Tuning a minibinder against an acyl carrier protein

A tyrosine in a loop of the target, an acyl carrier protein from Actinomycetes, offers a binder both an aromatic ring and a hydroxyl group. It shares the site with an arginine and several small nonpolar side chains. Our binder is a helical miniprotein of 91 residues. All structures and binding effects here are computed, and none is an experimental result.

Target sequence: MEKTAVLAQLKEYLETEVLRDTAIELTDETPLLEWGILTSLMTAQLVGHIRESYGLYVPAEKVVGAHFRNLDSITDLVLELDGDPHARI

Starting binder sequence: PSEEERRRMRASSEYFALLVAIIQVYPDAAKAEDGDAITEELVNRFDSLPSAEAQYRFVKSLLEKTRGIATARQQEYLDEYEAMLERTAAQ

Folding the sequences together gives this model.
């Protein structure tokens, strides 16, 4: 799984489902949590999207903390889980 | 915020993380077509609860319900999450 492809897919999801009609484009480092772009519900929905799109399970310890801070950190999380055989559902 | 309030906020945050982890194996085990709808319902119910203690009871109830439909591999995650839930509640 390639980082640039995963980042582009996640960017498209967030722009389509979270930002919708806004003209704002996300950068890799846009602070999703700090700016209130990613709410608790949207975090849970994103986790569901990761499961559906990649077949990856996000464990509870990864839901808290900095993993959902921005596109770059979410992409790195997906790549980390892809390398973990226990993360397959 | 007081130290007690900070403790409650940390507990609620950990209960939310456990909720999200449990949801991932609950709809899949039931093969639900409306995973987003189930997620929205459960998160909205969790967020509407008046206290961390109520959130604990909600997550514990969901965990037990999920065990009834979980695979053997998923049971291992649920065992870990039950331990995390009880550790958090004991603080």
């Amino acid at each position: 799984m390639e980082k640039t492809a995963v980042l582009a897919q996640l960017k498209e999801y967030l722009e389509t489902e979270v930002l919708r009609d806004t003209a704002i484009e996300l950068t890799d480092e846009t602070p999703l949590l700090e700016w209130g772009i990613l709410t608790s519900l949207m975090t849970a929905q994103l986790v569901g999207h990761i499961r559906e799109s990649y077949g990856l399970y996000v464990p509870a310890e990864k839901v808290v903390g900095a993993h959902f801070r921005n596109l770059d950190s979410i992409t790195d999380l997906v790549l980390e889980l892809d390398g973990d055989p226990h993360a397959r559902i | 915020p007081s130290e007690e309030e900070r403790r409650r906020m940390r507990a609620s945050s950990e209960y939310f993380a456990l909720l999200v982890a449990i949801i991932q194996v609950y709809p899949d085990a039931a093969k639900a077509e409306d995973g987003d709808a189930i997620t929205e319902e459960l998160v909205n119910r969790f967020d509407s609860l008046p206290s961390a203690e109520a959130q604990y009871r909600f997550v514990k109830s969901l965990l037990e319900k999920t065990r009834g439909i979980a695979t053997a591999r998923q049971q291992e995650y649920l065992d870990e999450y039950e331990a995390m839930l009880e550790r958090t509640a004991a603080q």

Binder helix 1 initially lays F16 against target S40, A17 and A21 against target A60, and Q24 and V25 against the tyrosine, target Y57. Helix 2 covers target L41 and A44, while helix 4 reaches target Y57, A60, P85 and H86. Every mutation is in the binder, and each mutant is compared with the parent sequence, meaning the best design so far.

The V20E/D28G mutant is predicted to underperform the parent sequence by a wide margin. Binder V20 on helix 1 sits against target A44, V47 and V63, whereas D28 only grazes target I89. The mutant cannot be placed reliably on the target. Burying a carboxylate among nonpolar side chains is a likely cause, though the two mutations are not separated.

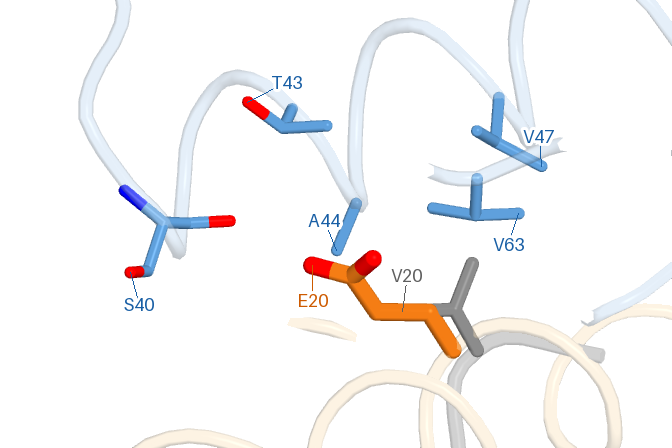
V20E is shown with the old side chain in gray, the new one in orange, and target S40, T43, A44, V47 and V63 in blue. The close-ups each come from a single predicted structure, whose polar contacts are dashed; the description keeps to bonds found in a majority of the models.

Built from the same parent, A21L is modelled as a much weaker binder. Binder A21 rests on target A60, and its backbone forms a hydrogen bond with target Y57. With leucine, no dependable binding arrangement emerges, which suggests that helix 1 lies too close to the target here for a bulky side chain.

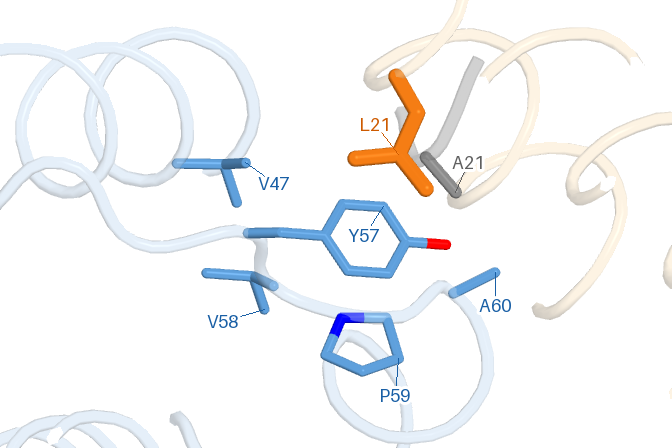
A21L is shown with target V47, Y57, V58, P59 and A60.

The computed effect of V20T/N44H is strongly detrimental. Binder T20 keeps target A44 but gives up V47 and V63, and H44 on helix 2 loses the asparagine's faint touch on target L41. Binder A21 and Y81 also release target Y57. Threonine trades one of valine's methyl groups for a hydroxyl, which probably suits this nonpolar patch poorly, although N44H may contribute.

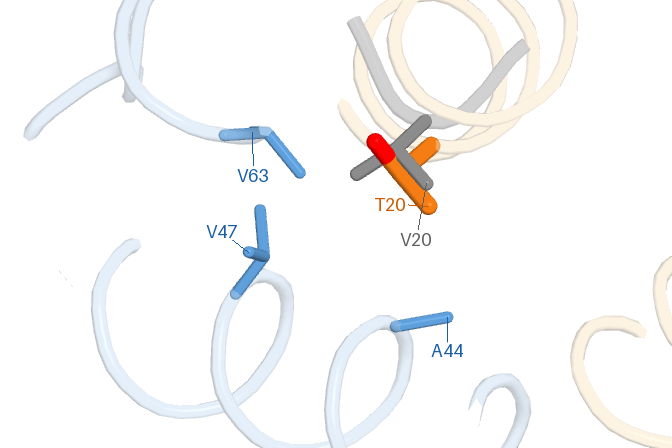
V20T is shown with target A44, V47 and V63.

In predicted binding, A21K falls far short of the parent sequence. A long, charged side chain replaces the methyl group facing target A60, and the complex has no trustworthy modelled structure. Since leucine and lysine differ so much in polarity, size is the simplest shared explanation.

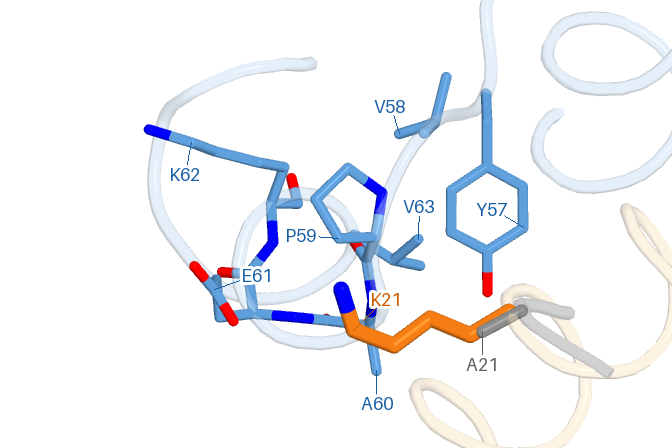
A21K, laid onto the earlier design's pose, is shown with target residues Y57 through V63.

The Q24A mutant is expected to be much the weaker binder. Binder Q24 on helix 1 lies against target V47, Y57 and V58 and hydrogen bonds to the V58 backbone. Alanine retains only the bond from its own backbone to target R51. Target Y57 gains a hydrogen bond with binder Q74 but loses binder A21 and Y81. This position appears to need more reach than a methyl group provides.

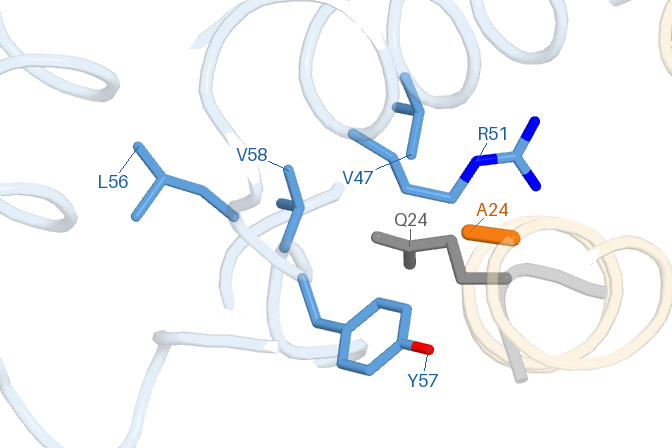
Q24A is shown with target V47, R51, L56, Y57 and V58.

The predicted effect of D36N/L42G on binding is favorable. Binder D36 on helix 2 sits near the similarly negative target E52, while the neutral N36 avoids that pairing and brushes target Q45. Binder position 42 has no lasting target contact before or after. Elsewhere, binder T39 gains target Q45, binder Y77 settles against target H86, and target Y57 exchanges its contacts with binder A21 and Y81 for a hydrogen bond with binder D28. Relief of charge repulsion is plausible, but neither mutation can be credited alone. Both are carried into the new parent sequence.

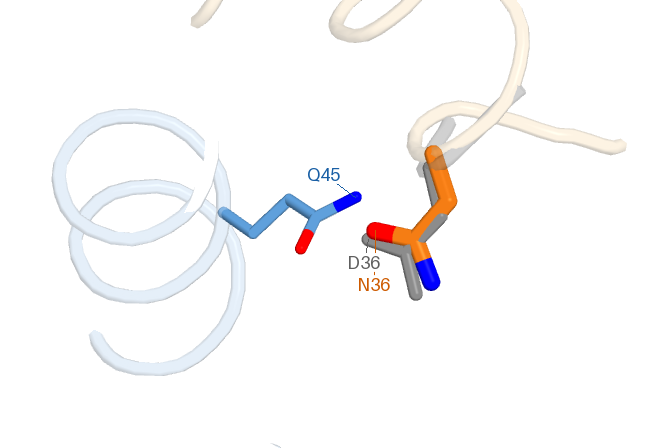
D36N is shown with target Q45.

G35S underperforms this new parent by a large predicted margin. Neither glycine nor serine at this helix 2 position makes a persistent contact with the target, so the contacts do not explain the result. The binder's own fold may leave no room for a side chain.

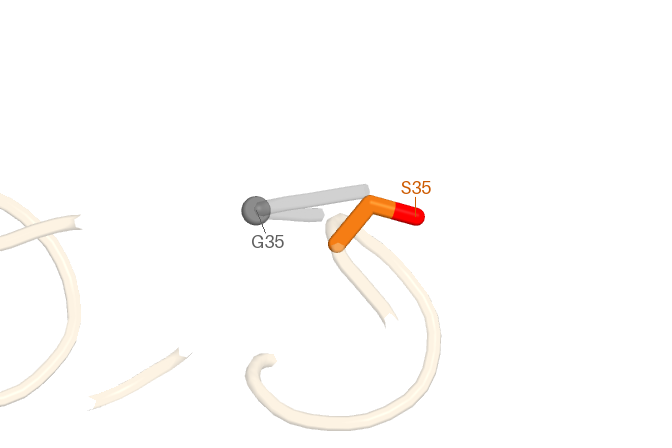
G35S is shown with the old binder laid onto the new pose and no target residue near enough to draw.

The D47E mutant is computed to be neither stronger nor weaker than the parent sequence. Binder D47 on helix 2 now only skims target S40, and the longer glutamate forms a hydrogen bond with it. Such a bond may bring little net gain when water can satisfy the same groups. The parent keeps D47.

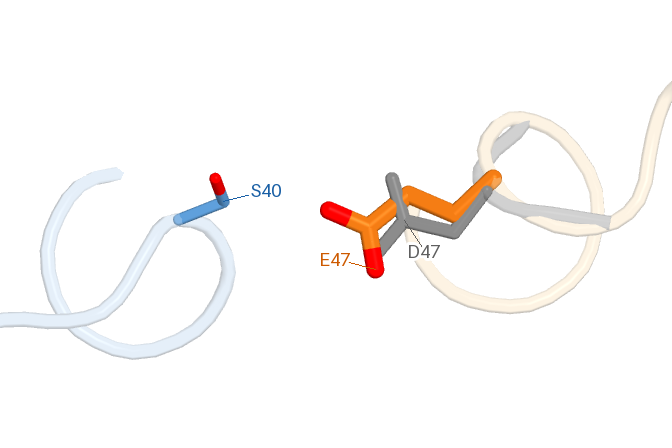
D47E is shown with target S40.

P27I has a favorable effect on modelled binding. Proline at this helix 1 position hardly reaches target R51, whereas isoleucine rests against it. Binder Q24 gains packing and a side-chain hydrogen bond with that arginine, and binder D28 now leans on target Y57. In exchange, binder V20 leaves target V63 and binder Q24 leaves target V58. Arginine has a hydrocarbon stem beneath its charged tip, and covering it may explain the gain, though removing proline could also let the backbone adjust. P27I joins the parent sequence.

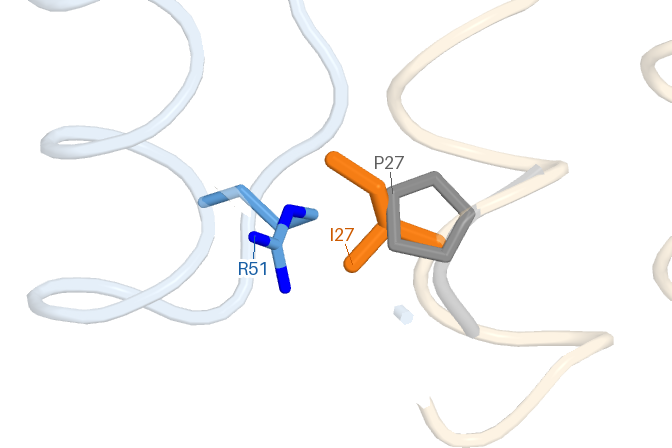
P27I is shown with target R51.

A17M/Q24V is predicted to bind less well than the updated parent. Binder M17 keeps target A60 and V63 and adds E61 and V64. Binder V24 still meets target V47, R51 and Y57, but its side chain cannot hydrogen bond to the arginine. Despite other new contacts, binder R73 and Y77 lose their bonds to the backbone of target R88. The added packing apparently fails to repay the polar losses, with each mutation's share unresolved.

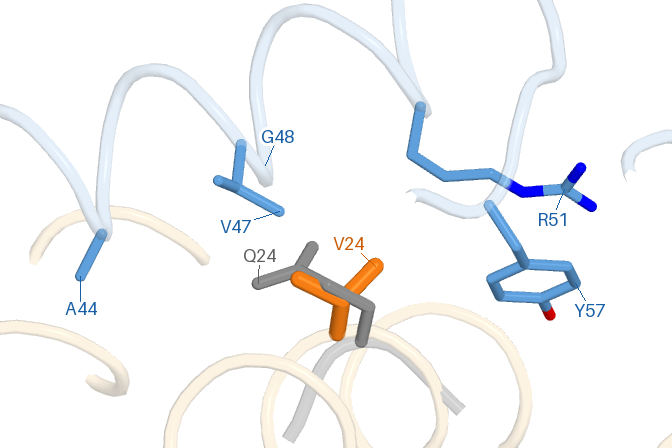
Q24V is shown with target A44, V47, G48, R51 and Y57.

D47E, now built on the parent containing I27, is again about equal in predicted strength. Glutamate turns a glancing contact with target S40 into a hydrogen bond, while binder T39 slips off target Q45. The extra bond yields no clear advantage in either background, and the mutation is left behind.

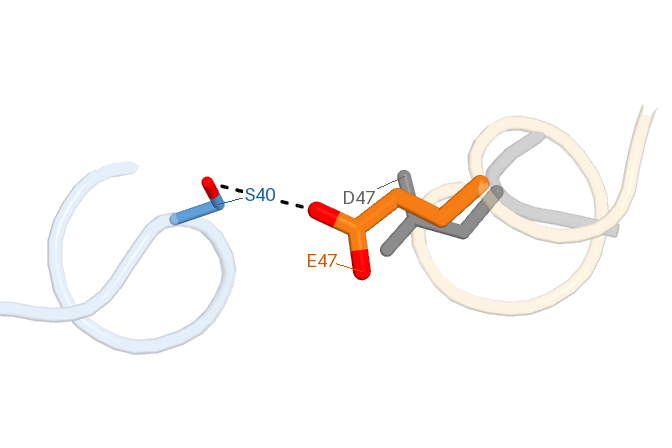
D47E is shown beside target S40.

The modelled effect of D28K/D47N is detrimental. Binder D28 forms a salt bridge with target R51 and both packs and hydrogen bonds with target Y57. Lysine abandons these for target I89, and binder Q24 stops packing against target R51. Binder N47 bonds to target S40, and binder A21 and Y81 regain target Y57, without making up the difference. Charge reversal beside the arginine is the likelier cause, though it is not tested alone.

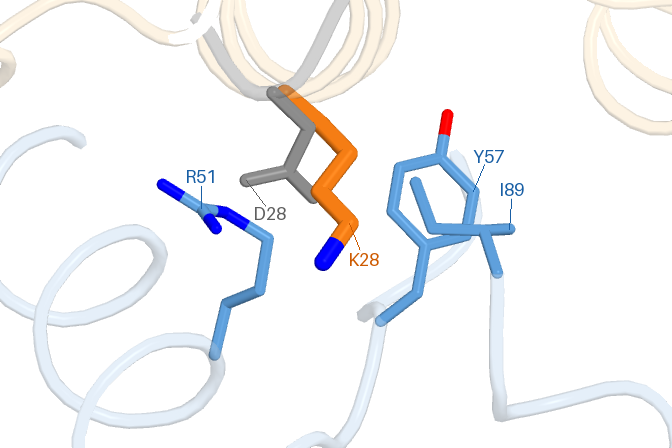
D28K is shown with target R51, Y57 and I89.

The predicted binding of I27L/A54S parallels that of the parent sequence. Leucine covers target R51 as isoleucine does, binder position 54 on helix 3 stays out of the interface, and binder Y81 picks up target P59. Either aliphatic side chain seems to serve beside the arginine. The parent is unchanged.

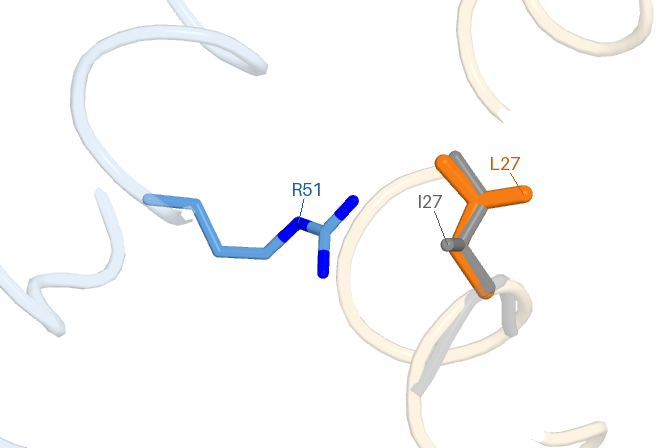
I27L is shown with target R51.

V20I/Q24Y gives a far weaker binder in the predictions. Binder I20 touches target A44 and V47, just as valine does. Binder Y24 bonds to the backbone of target A44 and lies against V47, G48 and R51, but loses target Y57 and the hydrogen bond to R51. Binder N36 and T39 both let go of target Q45. The combined bulk may wedge helix 2 away from the surface.

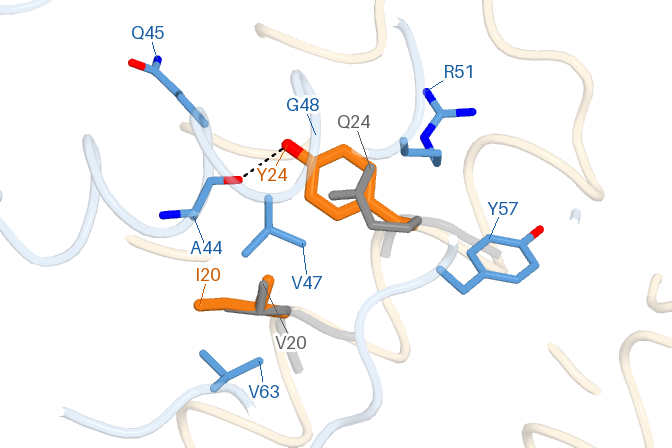
Q24Y and V20I are shown with target A44, Q45, V47, G48, R51, Y57 and V63.

A21V/R73E is computed to be highly detrimental. Binder V21 still meets target A60, but E73 on helix 4 loses the arginine's hydrogen bond to the backbone of target R88. Binder Q24 leaves target V47 and binder N36 leaves target Q45, despite gains at binder D28 and D47. Crowding at position 21 would fit the leucine and lysine results, although the charge reversal may matter too.

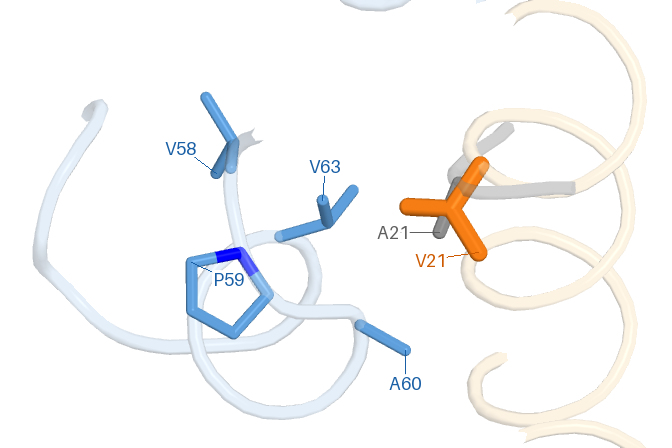
A21V is shown with target V58, P59, A60 and V63.

V25A/Y81L is expected to underperform the parent sequence severely. Binder V25 on helix 1 presses on target Y57, and binder Y81 on helix 4 on target A60, while their smaller replacements scarcely reach those partners. Binder Y77 also loses its bonds to the backbone of target H86 and R88, and binder N36 its packing with target Q45. Trimming both side chains probably loosens the fit well beyond the mutated sites.

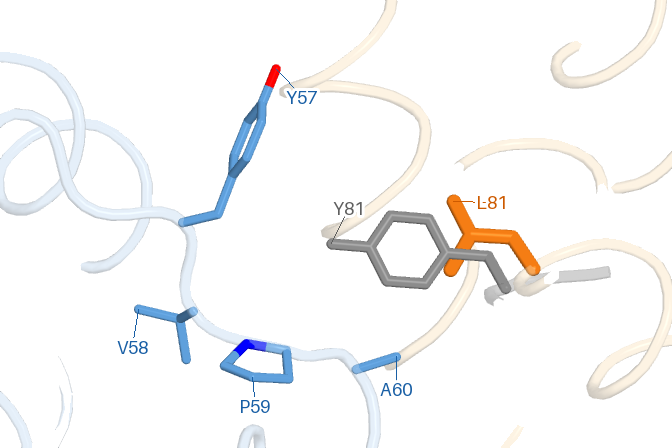
Y81L is shown with target Y57, V58, P59 and A60.

The V25I mutant is modelled as neither a stronger nor a weaker binder. Isoleucine preserves valine's contact with target Y57, while binder R73 gains a bond to the backbone of target H86 and binder Y81 reaches target P59. There seems to be room for an extra carbon but little reward for it, so V25 stays.

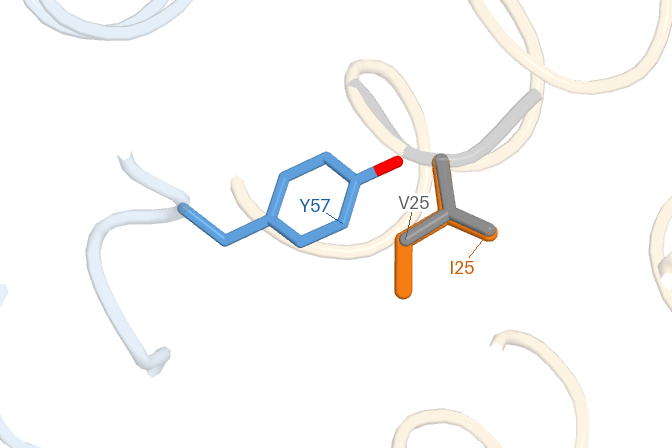
V25I is shown with target Y57.

The effect of T39G on predicted binding is sharply negative. Binder T39 on helix 2 nestles against target A44 and Q45, and glycine holds neither. Binder N36 also loses target Q45, and a new bond from binder D47 to target S40 does not compensate. Glycine likely leaves a gap at the interface and may also make the helix less stable.

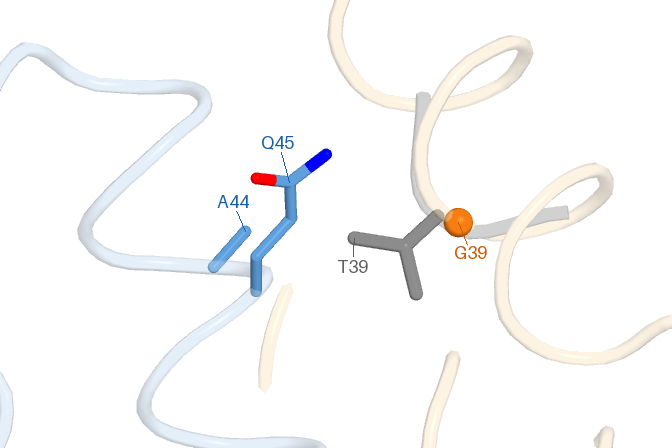
T39G is shown with target A44 and Q45.

F16Y/V43L trails far behind the parent sequence in computed binding. Binder Y16 keeps its contact with target S40 and adds a hydrogen bond to that residue's backbone, while binder L43 on helix 2 keeps target L41 and adds A44. Yet binder N36 and T39 again lose target Q45. One or both larger side chains may win local contacts at the expense of how helix 2 sits as a whole.

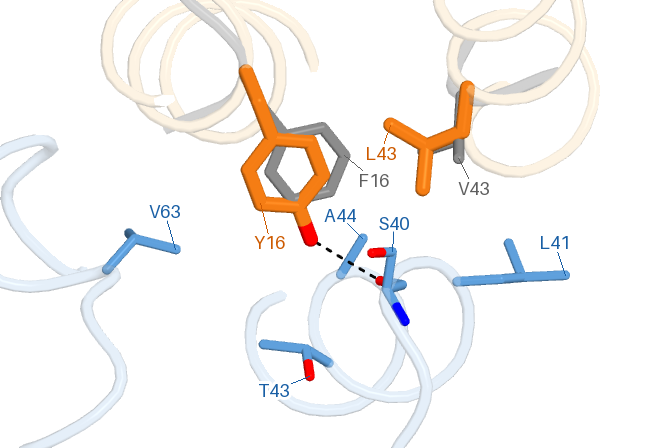
F16Y and V43L are shown with target S40, L41, T43, A44 and V63.

The best design overall is D36N/L42G/P27I. It is predicted to bind far better than the starting sequence, and its interface is modelled with confidence.

Final binder sequence: PSEEERRRMRASSEYFALLVAIIQVYIDAAKAEDGNAITEEGVNRFDSLPSAEAQYRFVKSLLEKTRGIATARQQEYLDEYEAMLERTAAQ

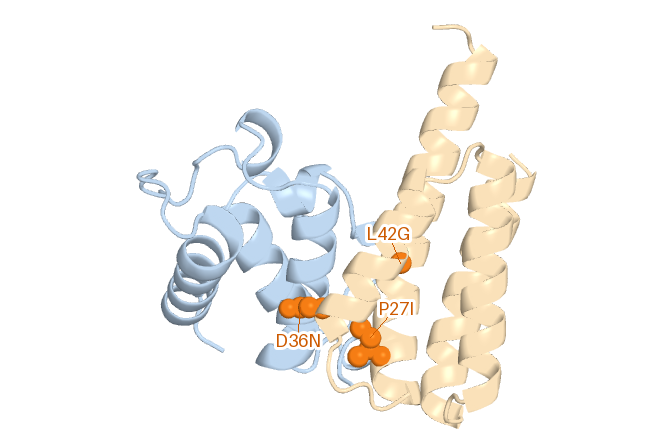
The whole final complex is shown with the target in pale blue, the binder in pale orange, and side chains that differ from the start as orange spheres.

Against this target, the predictions favor a helix 1 with compact nonpolar side chains: alanine at binder position 21 against target A60, and valine at 20 against target A44 and V47. Around target R51 and Y57, they favor a mix of packing and polar chemistry. That means glutamine at binder position 24, valine or isoleucine at 25, isoleucine or leucine at 27, and aspartate at 28 to pair with the arginine.

On helix 2, the favored design keeps G35, places the neutral N36 and T39 against target Q45, and covers target L41 with E40 and V43. On helix 4, R73 and Y77 hydrogen bond to the backbone near the target's C-terminus, and Y81 covers target A60. The preferences at binder positions 20, 28, 36, 43, 73 and 81 come only from paired mutations and are less certain, while E40 and Y77 are never varied.

The predictions argue against enlarging binder position 21, adding a side chain at 35, or cutting back 24 or 39. More tentatively, they discourage polar groups at binder position 20, like charges beside target R51 or E52, and bulk that costs helix 2 its hold on target Q45. They favor preserving the fit of the whole interface over adding an isolated hydrogen bond or patch of packing.